# Fitting a nanobody to the flagellar hook protein FlgE

This nanobody covers a patch of short strands and loops on FlgE, the protein that builds the bacterial flagellar hook. The patch offers tyrosine and tryptophan rings, a polar turn between strands, and a loop carrying threonine, aspartate, proline and methionine.

Target sequence: MNSFSTALEVTSDNVANTGTTAFKSNAARFGDMVSSYYNTQSKDTDRRGAGSVALGVATDFAQGSFSTTTSWSDMAINGQGYFAVAKISLDDSGAATVNGQTFYTRDGSFHVDKSGYLVNYQGYAVLGADGQPIRVEATPNSPSHTNFYVDNKGQIWGYPTDTTLSTDPEMIGNPVKIVIFPNEGGLIRKGGNLYSVGPESKSPIDVTNNETLRGDIAGYTLEGSNVDLAKEMVNMIIYQASYNANSKSITTARDMLDTTINLVR

Starting nanobody: QVQLVESGGGLVQAGGSLRLSCAASGSISSDNFMGWYRQAPGKQRELVATIFSPPPIRYADSVKGRFTISRDNAKNTVYLQMNSLKPEDTAVYYCRHIERVGGKVRKYWGQGTQVTVSS

Co-folded model of the target and the binder:
Amino acid sequence: MNSFSTALEVTSDNVANTGTTAFKSNAARFGDMVSSYYNTQSKDTDRRGAGSVALGVATDFAQGSFSTTTSWSDMAINGQGYFAVAKISLDDSGAATVNGQTFYTRDGSFHVDKSGYLVNYQGYAVLGADGQPIRVEATPNSPSHTNFYVDNKGQIWGYPTDTTLSTDPEMIGNPVKIVIFPNEGGLIRKGGNLYSVGPESKSPIDVTNNETLRGDIAGYTLEGSNVDLAKEMVNMIIYQASYNANSKSITTARDMLDTTINLVR
Amino acid sequence: QVQLVESGGGLVQAGGSLRLSCAASGSISSDNFMGWYRQAPGKQRELVATIFSPPPIRYADSVKGRFTISRDNAKNTVYLQMNSLKPEDTAVYYCRHIERVGGKVRKYWGQGTQVTVSS
Repeated sequence: MNSFSTALEVTSDNVANTGTTAFKSNAARFGDMVSSYYNTQSKDTDRRGAGSVALGVATDFAQGSFSTTTSWSDMAINGQGYFAVAKISLDDSGAATVNGQTFYTRDGSFHVDKSGYLVNYQGYAVLGADGQPIRVEATPNSPSHTNFYVDNKGQIWGYPTDTTLSTDPEMIGNPVKIVIFPNEGGLIRKGGNLYSVGPESKSPIDVTNNETLRGDIAGYTLEGSNVDLAKEMVNMIIYQASYNANSKSITTARDMLDTTINLVR
Repeated sequence: QVQLVESGGGLVQAGGSLRLSCAASGSISSDNFMGWYRQAPGKQRELVATIFSPPPIRYADSVKGRFTISRDNAKNTVYLQMNSLKPEDTAVYYCRHIERVGGKVRKYWGQGTQVTVSS
């Protein structure tokens, strides 16, 4: 009973997040414990109780589809890699320092905050190749650049607003930091679209400057969920039917026992 | 170091066409900035067209629909096809390259090629 309940919750969460940027679907695993009980099958009651236990939830890190947006700061990685984001503290001048744990994400829904930093919706700053927050605009009240573009290496470009000095596009900060993990399955989900390093994921490998390993970055683009809605709906139907069948079987067995006891009296 | 060599300039009648080439010596990344600028006598240098690879491509308003920038990454060459030339297009045309090497920004100009459009 509990394993099918867990599977239904996982499938429901996947369906609910079909429209969530860069969401990675989960699947309930009915693992070795269930298999071990079946191999020893010495008692039907023990088998039924044990056979319903879900052993864990695993994340499918497959890449989702891309959609074009109207914001230059919406980014997607085509291929391997994760953006690095971190909480920042601002000083009185608006300069930022990293003051917390680094999180990793495929969700490139970024924007420029009031201090000029590239951040996600939670206010976590996107880190550059130097491990520092990327500041797109040091003077937000008098913007120095416009017409921004992100190249496929993750380098932000902007054109000067004052063309009397220069008409060259300028590189804004360092390229967006991109990392990969030896074992993605070891990443710890930290709320929606953020991941942290776990014991089994091993240390992130910085691939920002490795064009062979790093995926290409695209601005004006977001990665969609990798949820296969048709598959999730089929699984939901299967899990609901399995849950209902087990419940009816238990109820029927108790009713038959009660009826037998009453007949014997 | 990157060296930029422009070619294809010359004298042409109004309404004519020219194709400028900018060949880069040395290794350049396909995602670096390449562009064409021009400087008419007595005027400041102005942007004409820019290209990244992959796009975007940008053109100055004065040349939209008449000029086309393109790039051959295998030859490390950027082209500017100039059609429907006007006398006001007369200028020295410069190739521009901007790249990041070892964390430092490097900016390069070519020597320039003269384009003269006679009325």

Residues are numbered sequentially along each chain, without an antibody numbering scheme. Every structure here is a model, and every gain, loss or tie is computed rather than measured. Each mutant is made from, and compared with, the best design so far, called the template.

## CDR3 and its neighbors

P56F/I98Q/V105L changes CDR2 and CDR3 together. In the starting nanobody, Pro56 rests on FlgE Tyr149, Ile98 lies against FlgE Trp157, Asp168 and Pro169, and Val105 grazes FlgE Met171. The mutant ranks far lower, and its position on the target cannot be modelled reliably. A polar amide may be a poor substitute for isoleucine between tryptophan and proline, but any of the three mutations could be responsible.

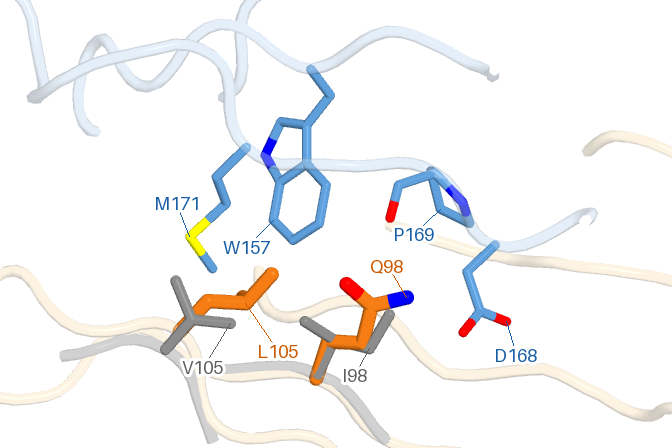
I98Q and V105L on the template's pose near FlgE Trp157, Asp168, Pro169 and Met171, with old side chains gray, new ones orange and target residues blue. Here and below, any dashes link polar atoms that lie close in one sampled model; a bond that most other predictions lack is treated as absent in the text.

P56V/R96Y/R100K replaces the same proline and two CDR3 arginines. Arg96 forms a salt bridge with target Asp168, while Arg100 touches target Met171 and hydrogen-bonds to the target's Gln155 and Gly173 backbone. Predicted binding is reduced. No dependable complex emerges, so blaming the loss of positive charge opposite the aspartate is only an inference.

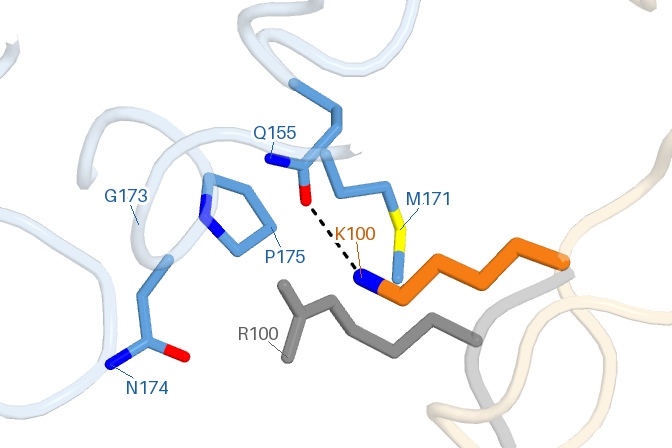
R100K beside FlgE Gln155, Met171 and Gly173.

R100H alone alters the arginine that reaches FlgE Gln155, Met171 and Gly173. Predicted binding is essentially unchanged, and the template stays. The nanobody shifts, letting His100 hydrogen-bond to target Asp151 and, through its backbone, to target Lys153, while lying against FlgE Lys153, Gln155, Trp157 and Met171. The binder's Asp31 and Val105 gain contacts as its Phe52 and Pro54 lose some, which suggests an even trade.

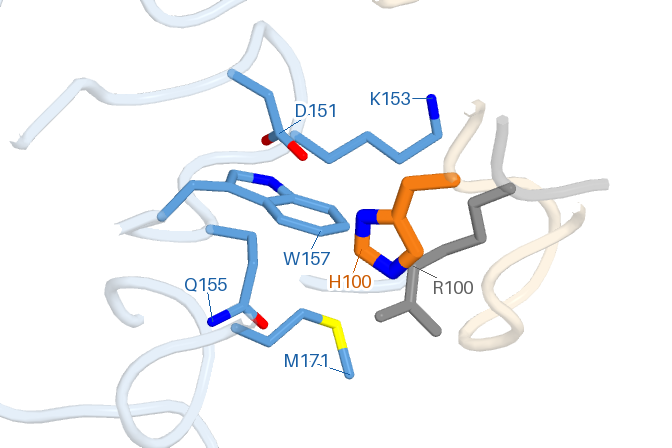
R100H in the mutant's pose, among FlgE Asp151, Lys153, Gln155, Trp157 and Met171.

T50S/I98V/K107V shortens three binder side chains. Thr50 hydrogen-bonds to FlgE Tyr159, Ile98 sits against FlgE Trp157, Asp168 and Pro169, and Lys107 just reaches that aspartate. The result is a large predicted loss, with no trustworthy placement. Even a single methyl group can matter in a snug interface, though these mutations cannot be judged separately.

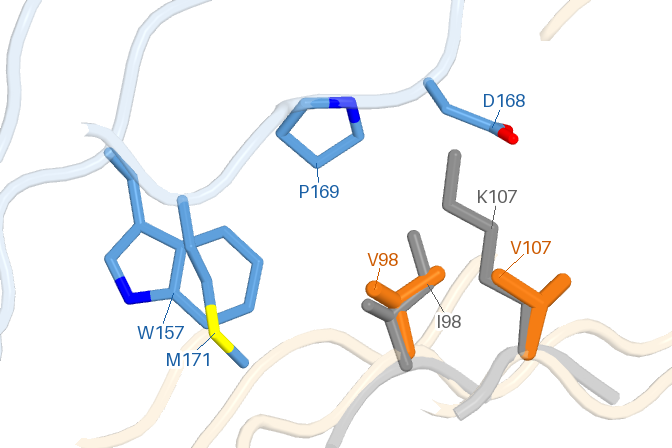
I98V and K107V on the template's pose, with FlgE Trp157, Asp168, Pro169 and Met171.

## CDR1 and the surface around FlgE Trp157

S29V removes a CDR1 hydroxyl that hydrogen-bonds to target Lys153. It scores about level with the template and is not kept. Val29 makes no lasting contact, and the backbone bond from binder Pro55 to FlgE Tyr149 also disappears, so both bonds look dispensable.

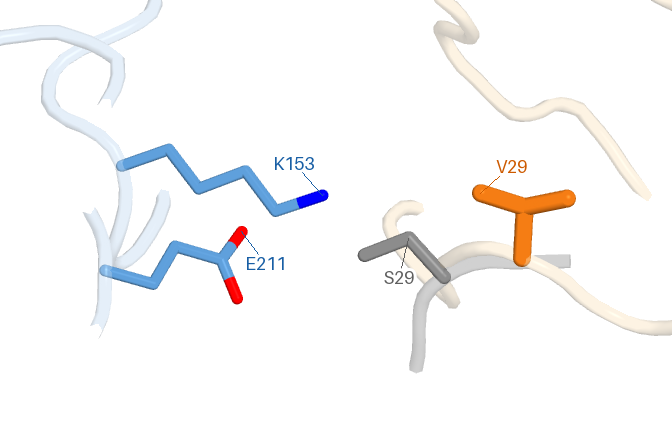
S29V with FlgE Lys153 and Glu211.

V105F puts an aromatic ring where a CDR3 valine only brushes target Met171. This is predicted to weaken binding sharply, and the docking becomes uncertain. A light contact need not mean spare room: the ring may crowd the target or disturb CDR3 itself.

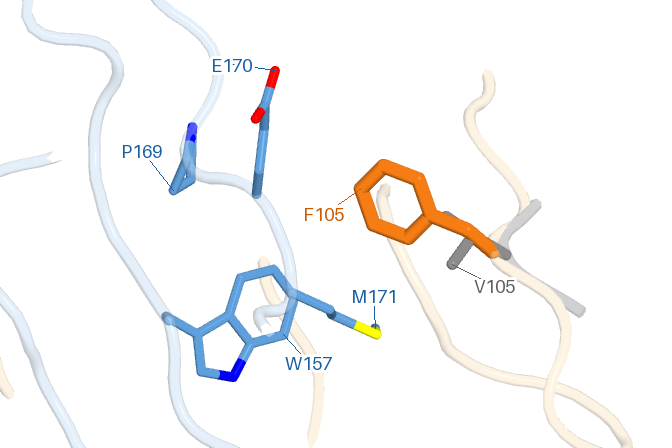
V105F on the template's pose, near FlgE Trp157, Pro169, Glu170 and Met171.

F33E changes the CDR1 phenylalanine that leans on target Trp157 and Pro169. The mutant scores far below the template and has no well-defined binding mode. Glutamate probably pays to shed water against these largely nonpolar partners while supplying none of the ring's packing.

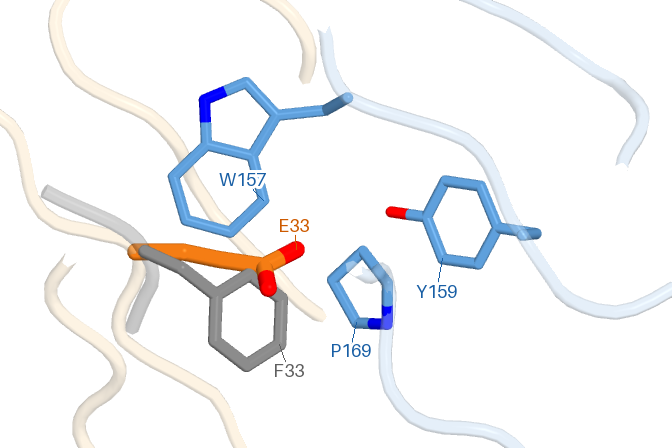
F33E on the template's pose, with FlgE Trp157, Tyr159 and Pro169.

R100Y returns to the binder arginine beside FlgE Gln155, Met171 and Gly173. Predicted binding is greatly reduced, and there is no reliable complex to inspect. Since histidine is tolerated, losing arginine is unlikely to be the whole cause. Tyrosine's larger rigid ring may simply not fit.

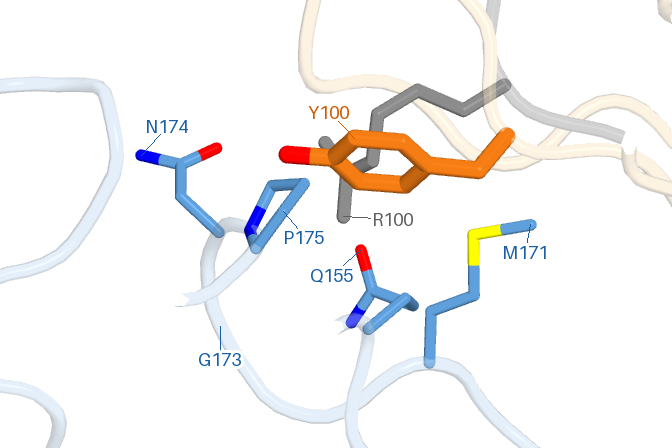
R100Y on the template's pose, near FlgE Gln155, Met171 and Pro175.

## Along FlgE Tyr149 and Asn152

P54G/P55I/R96L replaces two CDR2 prolines whose backbones hydrogen-bond to target Tyr149, with Pro54 also touching target Asn152. It also replaces the arginine paired with target Asp168. The mutant ranks much lower and cannot be placed with confidence. A looser CDR2 and a missing salt bridge are both plausible causes.

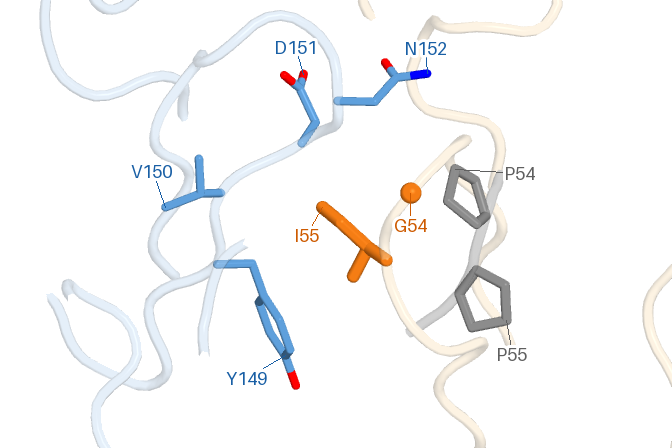
P54G and P55I beside FlgE Tyr149, Val150, Asp151 and Asn152.

P54K changes only the proline that meets FlgE Tyr149 and Asn152. It brings a predicted gain and becomes the template. Lys54 itself merely skims target Tyr149 and Ala218, but binder Lys107 now forms a salt bridge with target Asp168. Meanwhile, the binder's Phe33, Pro55 and Arg100 lose their links to FlgE Trp157, Tyr149 and Gly173, respectively. The local contacts do not explain the gain, although removing a rigid proline may let the nanobody settle differently.

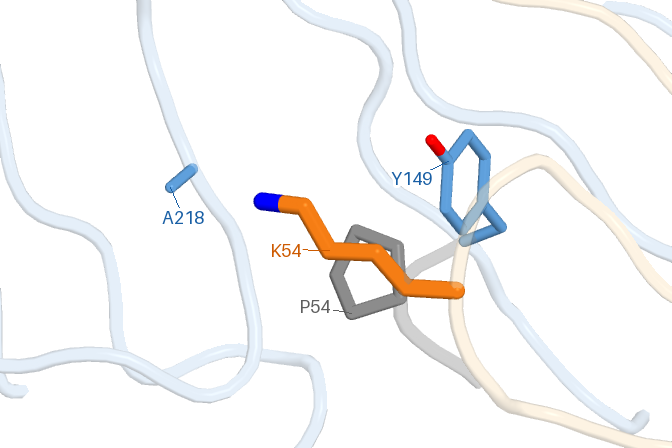
P54K in the mutant's pose, with FlgE Tyr149 and Ala218.

D31R reverses a charge in CDR1. In the new template, Asp31 nestles against target Tyr149, Asp151 and Asn152, hydrogen-bonding to the tyrosine and to the asparagine's backbone. A large predicted loss follows, and Arg31 keeps no stable contact with FlgE. A positive charge near the target's aspartate looks attractive on paper, but a short hydrogen-bond acceptor apparently suits this spot better.

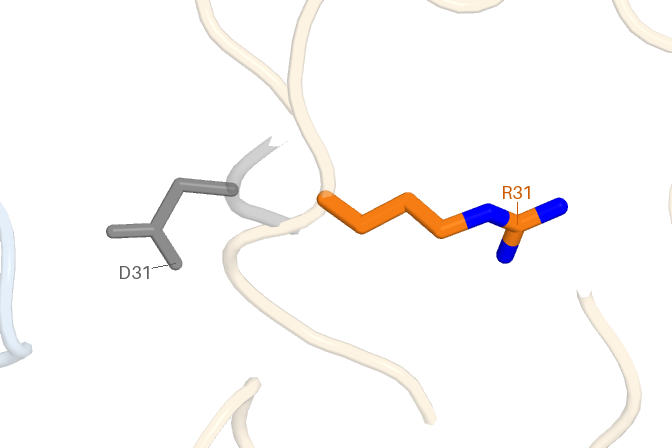
D31R, with the template laid onto the mutant's pose.

## From the aromatic patch to the FlgE Asp168 loop

F33N/T50V/F52L alters three binder residues facing the target's rings. Phe33 now touches FlgE Tyr159 and Pro169, Thr50 hydrogen-bonds to that tyrosine, and Phe52 spans FlgE Tyr149, Trp157 and Pro169. This mutant ranks far lower, leaving no credible complex. Giving up both rings and a hydroxyl probably strips the middle of the interface, though each mutation's share is unknown.

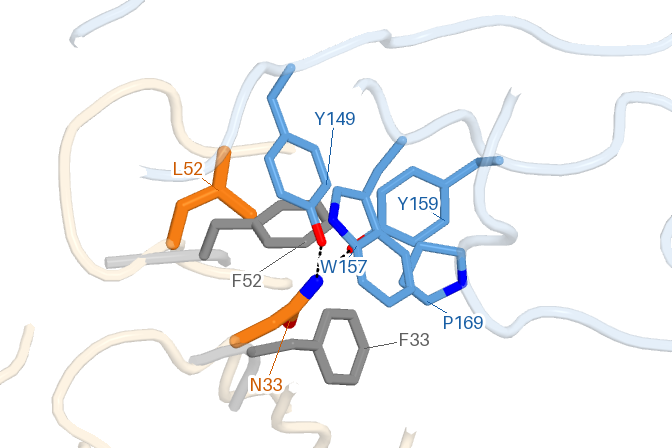
F33N and F52L with FlgE Tyr149, Trp157, Tyr159 and Pro169.

R100M replaces an arginine that, in this template, rests on target Gln155 and Met171 without hydrogen bonding. Predicted binding is improved, and the mutation is carried forward with P54K. Met100 lies against FlgE Lys153, Gln155, Trp157 and Met171, and binder Ser30 gains a hydrogen bond to FlgE Asn152. A flexible, uncharged chain can probably mold to this surface in a way tyrosine cannot, without the cost of partly burying arginine's charge.

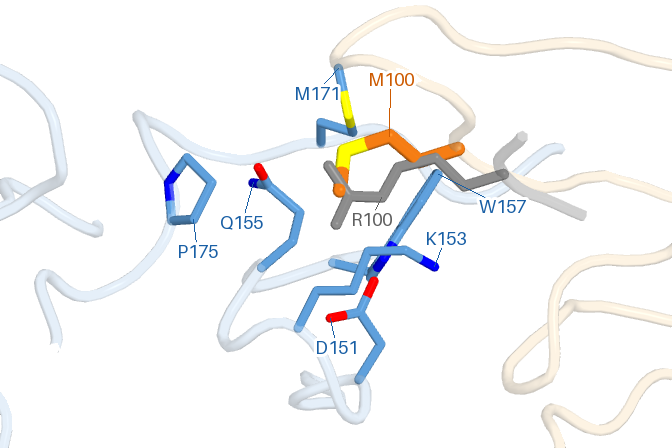
R100M among FlgE Lys153, Gln155, Trp157 and Met171.

D31S/F33I/K107R changes the binder's aspartate at FlgE Tyr149 and Asn152, its phenylalanine on FlgE Tyr159 and Pro169, and its lysine paired with FlgE Asp168. The combination is predicted to weaken binding greatly, and its orientation is unresolved. Arginine keeps the charge, so suspicion falls more on the CDR1 positions, both already sensitive to single mutations.

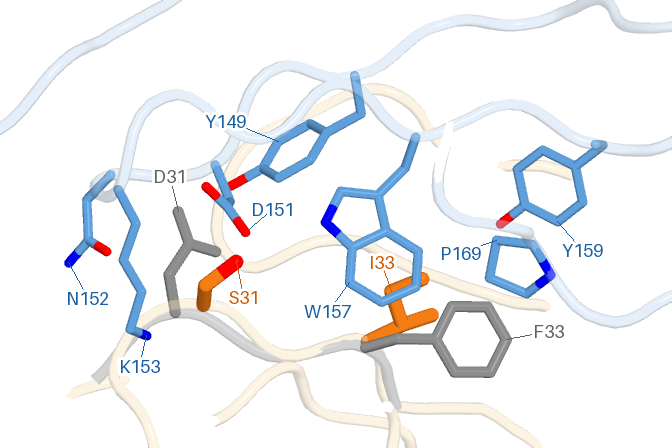
D31S and F33I on the template's pose, with FlgE Tyr149, Asn152, Tyr159 and Pro169.

F52W/P56Q/R58I reworks CDR2. Phe52 contacts target Tyr149, Trp157, Tyr159 and Pro169, Pro56 rests on target Tyr149, and Arg58 lies along target Tyr159. The mutant scores above the template and replaces it. Trp52 stays against FlgE Tyr149, Trp157 and Pro169 and hydrogen-bonds to FlgE Tyr159. Gln56 keeps the proline's contact and adds a bond to the backbone of FlgE Phe148, while Ile58 touches FlgE Asn147 and Tyr159.

Binder Lys54 also engages, lying on target Tyr149, bonding to it through its own backbone, and hydrogen-bonding to the backbone of target Ile217. Adding polar bonds while preserving packing is the likely benefit, but the credit belongs to the three mutations as a set.

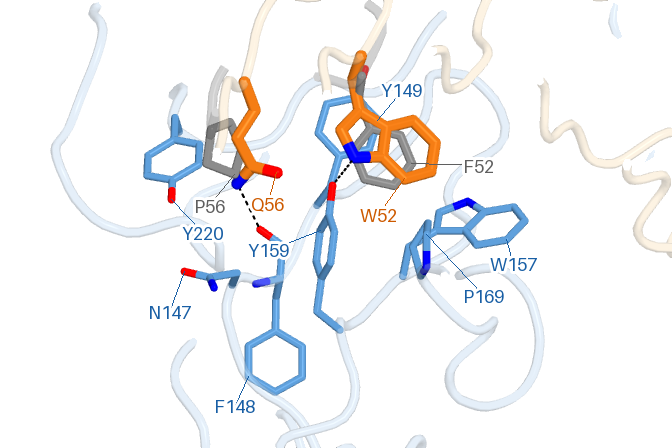
F52W and P56Q with FlgE Phe148, Tyr149, Trp157, Tyr159 and Pro169.

S53V/R96K/I98K changes a binder serine that grazes FlgE Tyr149, the arginine bridging to FlgE Asp168, and the isoleucine against FlgE Trp157, Asp168 and Pro169. Predicted binding is sharply reduced, with no reliable docking, so the template stays. Burying lysine at the isoleucine's mostly nonpolar site is a reasonable suspect, but that mutation is not isolated.

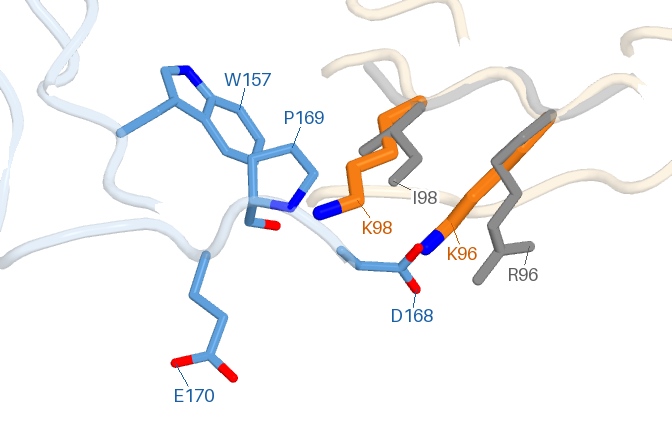
R96K and I98K on the template's pose, near FlgE Trp157, Asp168, Pro169 and Glu170.

## The whole interface

The best design carries F52W/P54K/P56Q/R58I/R100M. It ranks far higher than the starting nanobody, and its interface is modelled with confidence.

Final nanobody: QVQLVESGGGLVQAGGSLRLSCAASGSISSDNFMGWYRQAPGKQRELVATIWSKPQIIYADSVKGRFTISRDNAKNTVYLQMNSLKPEDTAVYYCRHIEMVGGKVRKYWGQGTQVTVSS

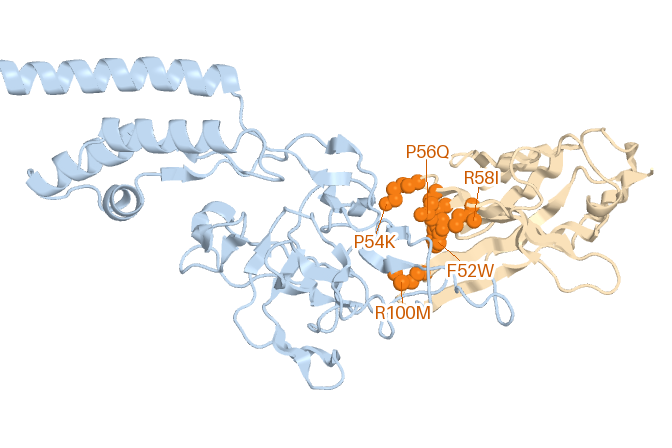
The whole final complex, with FlgE pale blue, the nanobody pale orange and side chains that differ from the start as orange spheres.

The predictions favor a binder that covers FlgE Tyr149, Trp157, Tyr159 and Pro169 with aromatic side chains at positions 33 and 52 and isoleucine at 98. The case for Ile98 rests on its contacts and on combined mutants. At binder position 100, flexible, uncharged methionine is preferred, and histidine is tolerated in the starting design.

Around that core, they favor the binder's short Asp31 against FlgE Tyr149 and Asn152, its Thr50 hydroxyl toward FlgE Tyr159, and its positive Arg96 and Lys107 facing FlgE Asp168. In CDR2, they favor Lys54, with Gln56 and Ile58 accompanying Trp52. Framework Tyr37 and Leu47 contact FlgE Thr167 but are untested, while binder Ser29 appears replaceable.

The clearest things to avoid in the binder, each a large predicted loss on its own, are glutamate at 33, arginine at 31, tyrosine at 100 and phenylalanine at 105.